# Mutating a Minibinder Against NusG

The starting design was a 66-residue minibinder that laid two helices against its target, the transcription termination/antitermination protein NusG from Thermoanaerobacteraceae. Nothing here was measured; every structure and every effect on binding is a prediction.

Target sequence: MKDGEKWYVIYTRTGDELKVKRLIELLFSKLNKKPIRVLIPKRAIIERKGKKRVEKIKFLFPGYVFIKTNMCFEIYYEISKLPHFLKFLKDDVEPAEVRDDEIRIILSLVGDSDIVGFSTGIKIGGKVKIIDGPLKGFEGLIEKIDRRKGRVKVRLNVSGNVNLVDLGIRIVENLDKSEKDELSEVS

Starting design: GPGEKLTEAEQLRSDIAYAEKSLRRTQRALAESAGTGDEAERRRDRATIRSLKAYLRMIRRDLAAL

Backbone model:
């Protein structure tokens, strides 16, 4: 059979994601199975600390650990006994698949680093157009842009559940600011 | 929410439910392939059924001991 592997989500307490990832990897080695692909997607954002702007790396979905496997009861049972495991995201009584279209978006956004980096936008006529970065080509996911905070809120689905997350954005302005009207800063 | 920890009993009952659903699905697949199915796949299905029954015996015993 060709690769029948699908993606699933394990819930952990926020902060335990890396511990669970390492335990899952060790479990698969112990069971003499091929190495399992485990993803903990992250995002780069700007936070304000007093007068300073500080770049932080945060989890894209706190407490979520994504795994790619050919799910069966043995794998489910062995994972369910691991320390720091809380539960699977389930459909009825069995682990729910993350849909292919959903995971394709997440994988495209994080790239090889597993971190969604900053996108670059340019202000045109009171609107922001994405010109570079992970959100280029994914503009339909954008709910809002907060230019003052350097954040863009996007809609990401996981097994049909909607997640609104903030990602980093940099706005490039024209060289001659004195010719621009700032009437559209609300958007 | 999604990160809430299950009690031991809740986890064991959830395990039983998944194992039972898997068992029924595999038994149905084996029955539907009778006489026309790939024999290697049928052997794997029979082995899967035996394993699921063993898991269920163990988990039910563990639940009863709580």
């Amino acid at each position: 059979m060709k690769d029948g592997e699908k993606w699933y989500v394990i819930y952990t307490r926020t902060g335990d994601e890396l511990k669970v990832k390492r335990l899952i990897e060790l479990l698969f080695s112990k069971l003499n199975k091929k190495p399992i692909r485990v993803l903990i997607p992250k995002r780069a954002i700007i936070e304000r600390k007093g007068k300073k702007r500080v770049e932080k790396i945060k989890f894209l979905f706190p407490g979520y650990v994504f795994i790619k496997t050919n799910m069966c009861f043995e794998i489910y049972y062995e994972i369910s006994k691991l320390p720091h495991f809380l539960k699977f995201l389930k459909d009825d009584v069995e682990p729910a698949e993350v849909r292919d279209d959903e995971i394709r978006i997440i994988l495209s956004l994080v790239g090889d680093s597993d971190i969604v980096g900053f996108s670059t936008g340019i202000k045109i006529g009171g609107k922001v157009k994405i010109i570079d970065g992970p959100l280029k080509g994914f503009e339909g996911l954008i709910e809002k842009i907060d230019r003052r905070k350097g954040r863009v809120k996007v809609r990401l689905n996981v097994s049909g559940n909607v997640n609104l997350v903030d990602l980093g954005i940099r706005i490039v302005e024209n060289l001659d600011k004195s010719e621009k009207d700032e009437l559209s800063e609300v958007s | 929410g999604p990160g809430e920890k299950l009690t031991e009993a809740e986890q064991l009952r959830s395990d039983i439910a998944y194992a039972e659903k898997s068992l029924r699905r595999t038994q149905r697949a084996l029955a539907e392939s009778a006489g026309t199915g790939d024999e290697a796949e049928r052997r794997r299905d029979r082995a899967t059924i035996r394993s699921l029954k063993a898991y269920l015996r163990m988990i039910r015993r563990d639940l009863a001991a709580l």

The binder's first helix set Tyr18 against target Phe73, Tyr76, Glu94 and Pro95, while binder Lys21 and Arg25 formed salt bridges with an acidic target loop. The second helix placed Leu52, Tyr55 and Ile59 over target Phe73 and Tyr77, and the binder's N-terminal loop reached target Tyr11 and Leu86. Each candidate was made from, and compared with, the best design so far, called the baseline.

## Asp15→Glu, Lys21→Gln, Leu52→Phe and Tyr55→Ala

With these four mutations, the binder was predicted to bind far worse. Binder Asp15 had hydrogen-bonded to target Tyr76, Lys21 had paired with target Asp92 and Glu94, and Leu52 and Tyr55 had covered target Phe73. The candidate could not be placed reliably. Losing a charge and redistributing aromatic bulk may both have contributed.

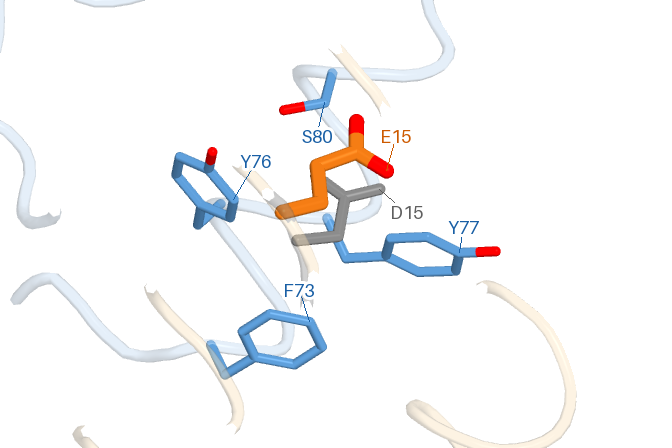
Asp15→Glu, with the old side chain in gray, the new in orange, and target Phe73, Tyr76, Tyr77 and Ser80 in blue. In every panel, a dashed line is a polar contact in that particular model; a bond that most other predictions lack is treated as absent in the text.

## Pro2→Leu, Gln11→Met, Ser14→Met and Arg25→Lys

Relative to the baseline, this set sharply lowered predicted affinity. Binder Pro2 had rested on target Tyr11, and Gln11 had only grazed the surface. Methionine removed the Ser14 hydroxyl, a likely partner in the hydrogen bond to target Lys90, and lysine shortened the reach toward target Glu94. No dependable pose emerged to show which mattered.

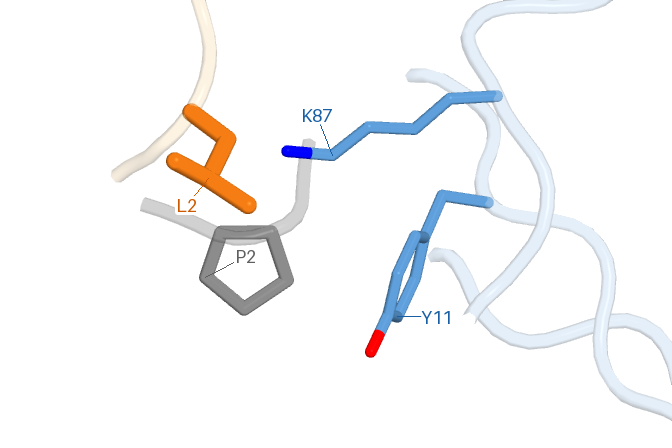
Pro2→Leu, overlaid on the earlier pose, with target Tyr11 and Lys87.

## Ser51→Arg

With Ser51→Arg applied, modelled binding was greatly reduced. The serine, on the second helix, had made no lasting target contact, and the arginine candidate had no trustworthy placement, so contacts did not explain the loss.

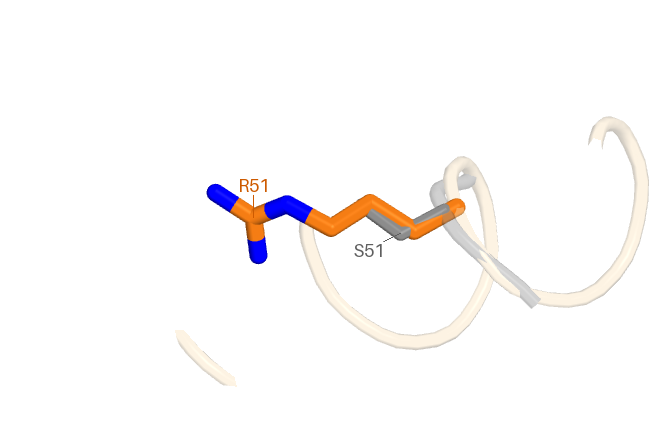
Ser51→Arg, overlaid on the earlier pose, with no target residue near enough to draw.

## Gly3→Phe

The Gly3→Phe candidate showed much weaker predicted binding. The glycine had brushed target Leu86 and Lys87. A large ring in place of glycine can restrict a loop, but without a reliable pose the cause remained uncertain.

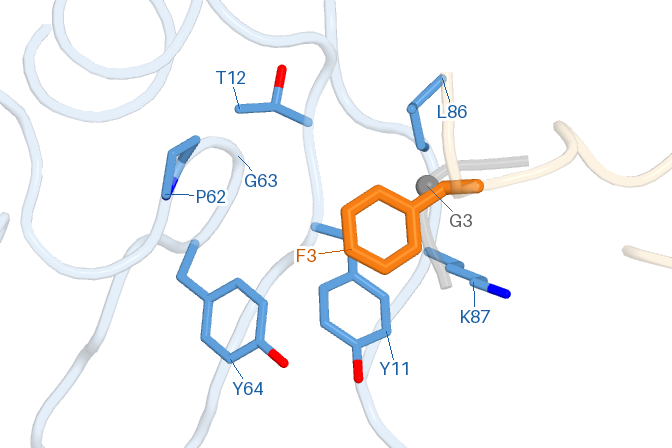
Gly3→Phe among target residues including Tyr11, Tyr64, Leu86 and Lys87.

## Gly3→Phe, Asp15→Ser, Ser51→Arg and Leu52→Ala

The model suggested that these mutations together left affinity far higher than before. Binder Phe3 replaced Pro2 against target Tyr11, and Arg51 lay on target Phe73 while forming a salt bridge with Glu74. Binder Ser15 lacked the aspartate's hydrogen bond but still touched target Tyr76 and Tyr77, and neighboring Ser14 gained a hydrogen bond to that Tyr76. Binder Ala52 stayed against target Phe73.

Two of these mutations had been harmful alone. Perhaps the smaller side chains at 15 and 52 allowed a fit that accommodated them, though no single change could be credited. All four were carried into the new baseline.

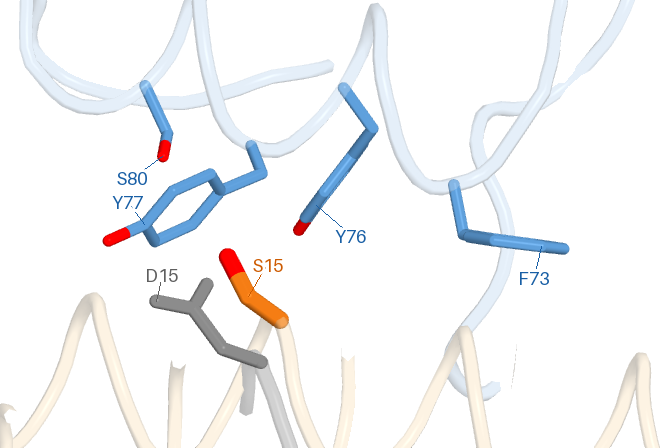
Asp15→Ser with target Phe73, Tyr76, Tyr77 and Ser80.

## Arg25→Gly

With Arg25→Gly, computed affinity fell steeply. The arginine's salt bridge to target Glu94 disappeared and the binder shifted. Binder Lys21 gained a bridge to that glutamate, but Tyr18 lost target Met71 and Cys72. The arginine probably helped anchor the first helix, which glycine may also have destabilized.

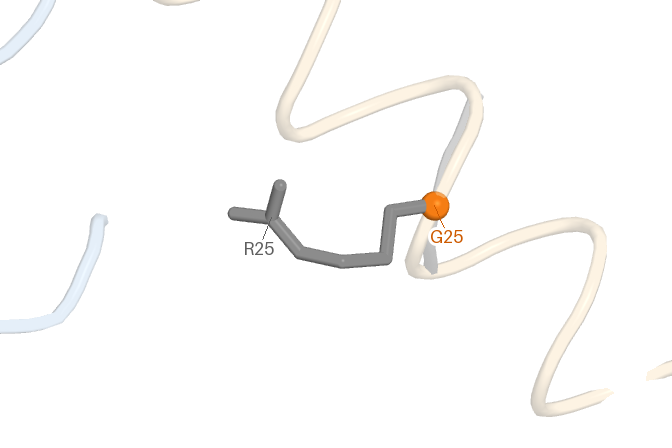
Arg25→Gly, with the old binder overlaid on the new pose and no target residue near enough to draw.

## Lys5→Ile, Gln11→Asn, Leu12→His and Ala19→Leu

Once these changes were made, the binder was expected to bind far worse. Binder Lys5 had hydrogen-bonded to the backbone of target Phe85 and touched Leu86, whereas isoleucine met target Arg13. The shorter Asn11 only skimmed target Phe85, and His12 lost target Tyr77, although Leu19 kept target Phe73. Several small losses plausibly added up.

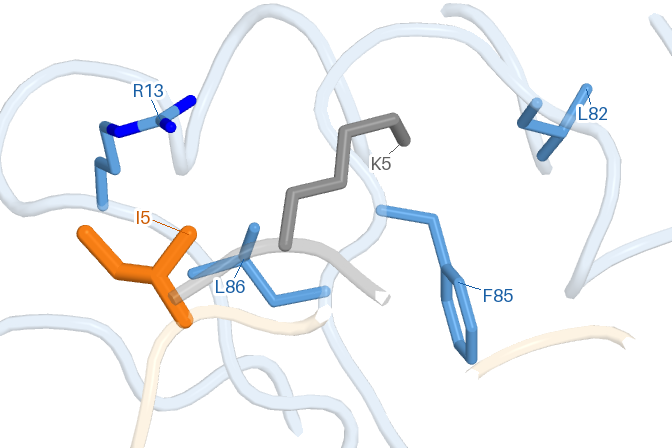
Lys5→Ile with target Arg13, Leu82, Phe85 and Leu86.

## Ala52→Leu

Ala52→Leu kept predicted affinity near baseline. Both side chains touched target Phe73, and contacts elsewhere were both gained and lost. Either nonpolar residue apparently suited this position, so alanine was probably not essential to the earlier gain. The baseline retained Ala52.

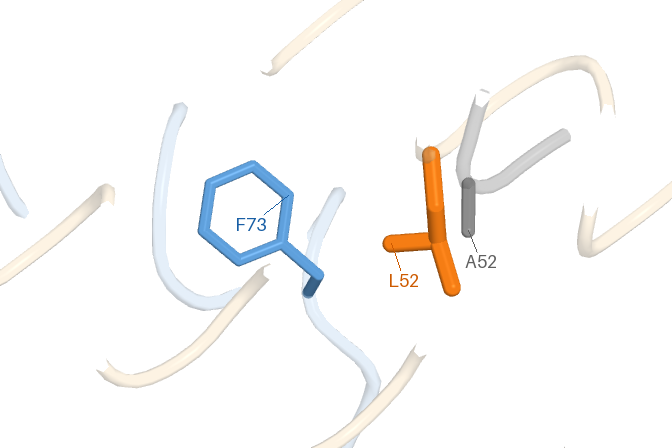
Ala52→Leu beside target Phe73.

## Phe3→His, Gln11→Asn, Ser15→Asn and Ile59→Val

With this set applied, modelled binding was reduced. Binder His3 gained a hydrogen bond to target Lys87, both asparagines bonded to target Ser80, and Val59 still met target Tyr77. However, binder Tyr18 lost target Met71 and Cys72, and Tyr55 lost target Glu74. New hydrogen bonds largely replace bonds to water, and these may not have repaid the lost packing.

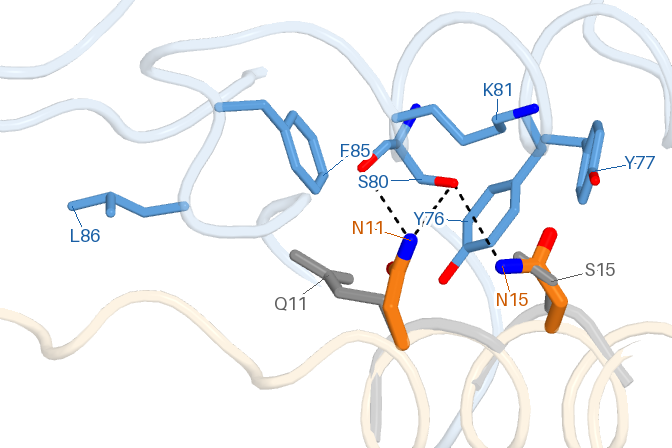
Ser15→Asn and Gln11→Asn with target residues including Tyr76, Tyr77, Ser80 and Phe85.

## Tyr18→Leu, Ser22→Asp, Arg51→Gly and Ala52→Leu

This candidate showed greatly reduced binding in the prediction. All four binder positions had touched target Phe73, and no credible pose remained. Leu52 had been tolerated alone, which pointed toward the lost ring at 18, the lost salt bridge at 51, or the new negative charge near an acidic surface.

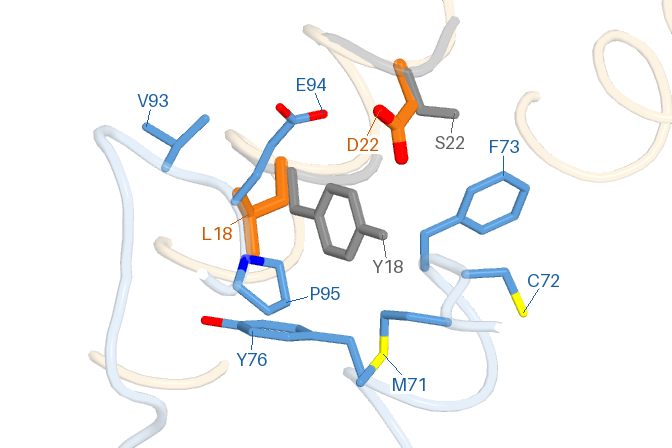
Tyr18→Leu and Ser22→Asp, overlaid on the earlier pose, with target residues including Phe73, Tyr76 and Glu94.

## Tyr55→Phe

The model suggested that Tyr55→Phe left affinity higher than before. The ring still met target Phe73, Glu74 and Tyr77, while binder Leu12, Met58 and Asp62 lost packing or hydrogen bonding with target Tyr77. Contacts therefore did not explain the gain, although a ring without a hydroxyl may have been easier to bury. Phe55 joined the baseline.

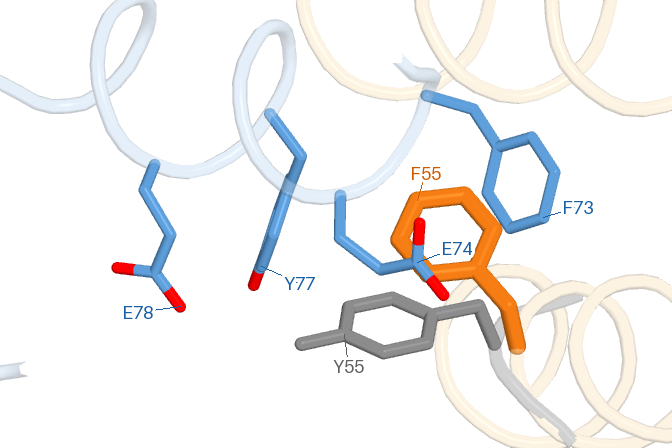
Tyr55→Phe with target Phe73, Glu74, Tyr77 and Glu78.

## Tyr18→Ala

With Tyr18→Ala, predicted affinity dropped sharply. The tyrosine had spanned target Met71, Cys72, Phe73, Tyr76, Glu94 and Pro95, of which alanine reached only Tyr76. A methyl group apparently could not fill the space between the target's helix and loop.

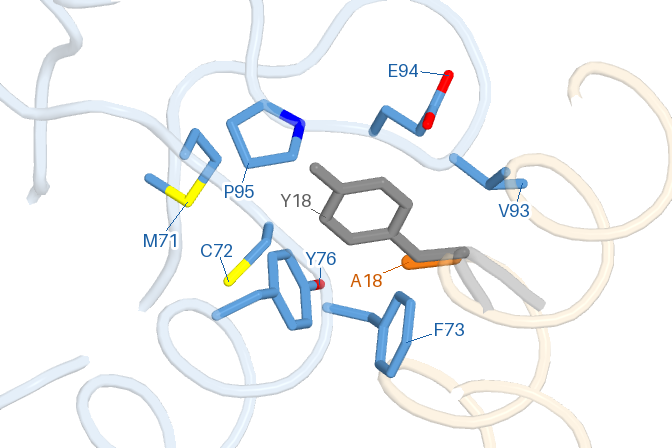
Tyr18→Ala with target residues including Met71, Phe73, Tyr76 and Pro95.

## Ser15→Phe, Tyr18→Phe, Lys21→Arg and Arg51→Ser

Given these mutations, the binder was predicted to bind far worse. Its placement became uncertain. Binder Ser51 could not retain the salt bridge to target Glu74, and Phe15 may have crowded target Tyr77. The conservative changes at 18 and 21 could not be judged separately.

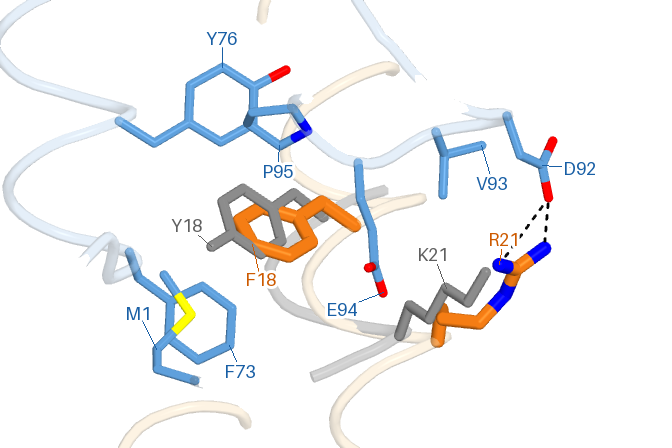
Tyr18→Phe and Lys21→Arg with target residues including Phe73, Tyr76, Asp92 and Glu94.

## Glu4→Arg, Leu6→Gln, Leu12→Glu and Phe55→Met

Against the baseline, this combination greatly lowered computed affinity. Binder positions 4 and 6 stayed peripheral, Met55 kept the ring's partners, and Glu12 gained a hydrogen bond to target Tyr77 and a salt bridge with Lys81. Yet binder Ser14 lost its hydrogen bonds to target Tyr76 and Lys90, and Tyr18 lost target Met71. These losses, or poorer packing by methionine, may have outweighed the gains.

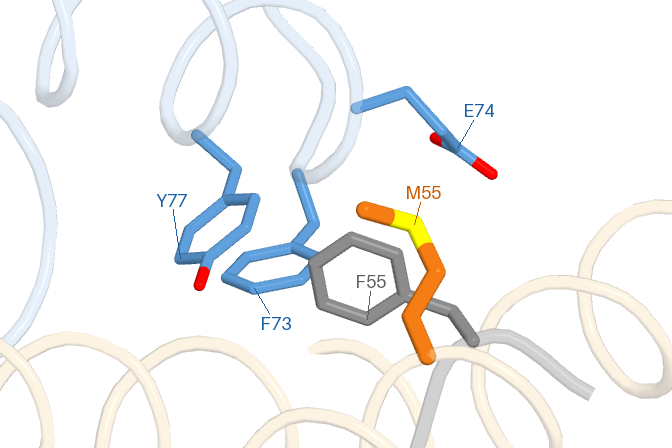
Phe55→Met with target Phe73, Glu74 and Tyr77.

## Lys5→His, Ser15→Lys, Ala19→Gln and Ala52→Gln

With these mutations applied, predicted binding was much reduced. Binder Lys5 had held the backbone of target Phe85, Ser15 had touched target Tyr77, and both alanines had met target Phe73. No reliable pose was found, possibly because long polar side chains fitted poorly against those rings.

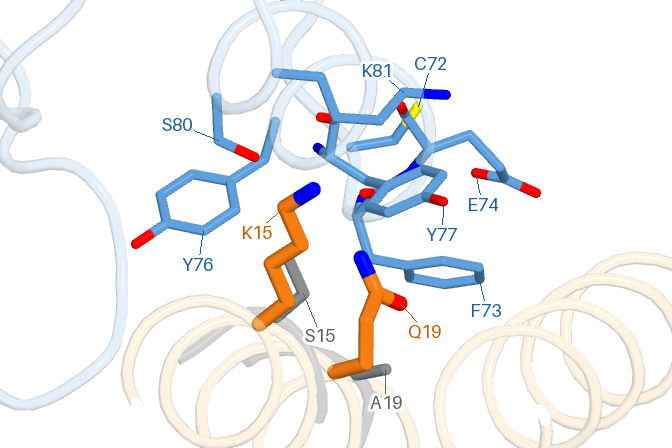
Ser15→Lys and Ala19→Gln, overlaid on the earlier pose, with target residues including Phe73, Tyr76 and Tyr77.

## The final design and the target's preferences

The best design carried Gly3→Phe, Asp15→Ser, Ser51→Arg, Leu52→Ala and Tyr55→Phe, and was predicted to bind far better than the start, with a confidently modelled interface.

Final design: GPFEKLTEAEQLRSSIAYAEKSLRRTQRALAESAGTGDEAERRRDRATIRRAKAFLRMIRRDLAAL

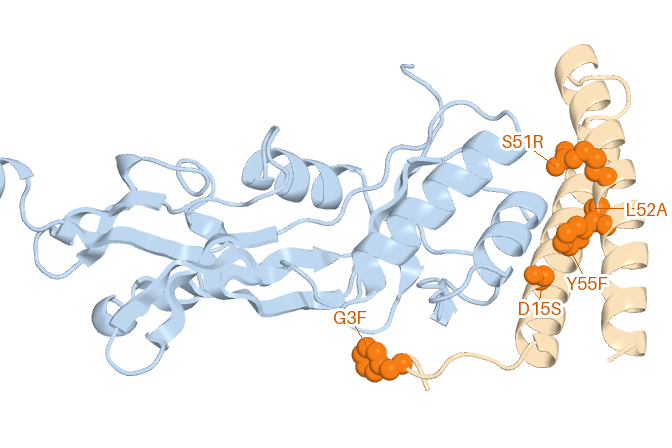
The final complex, with the target in pale blue, the binder in pale orange and the side chains changed from the start as orange spheres.

The predictions favored a binder that covered target Phe73, Tyr76 and Tyr77 with aromatic rings, namely tyrosine at 18 and phenylalanine at 55. Around these lay positive charges, with binder Lys21, Arg25 and Arg51 facing target Asp92, Glu94 and Glu74, respectively. Single mutations supported Tyr18, Arg25 and Phe55 most directly, whereas Phe3 and Arg51 were favored only within a combination.

Binder position 52 accepted alanine or leucine. Grouped mutations suggested, less firmly, keeping small residues at 15 and 19 and the hydrogen bonds of Lys5 and Ser14. The predictions argued against shrinking Tyr18, removing the flanking positive charges, placing long polar side chains against the target's aromatic patch, or adding polar contacts at the expense of existing packing.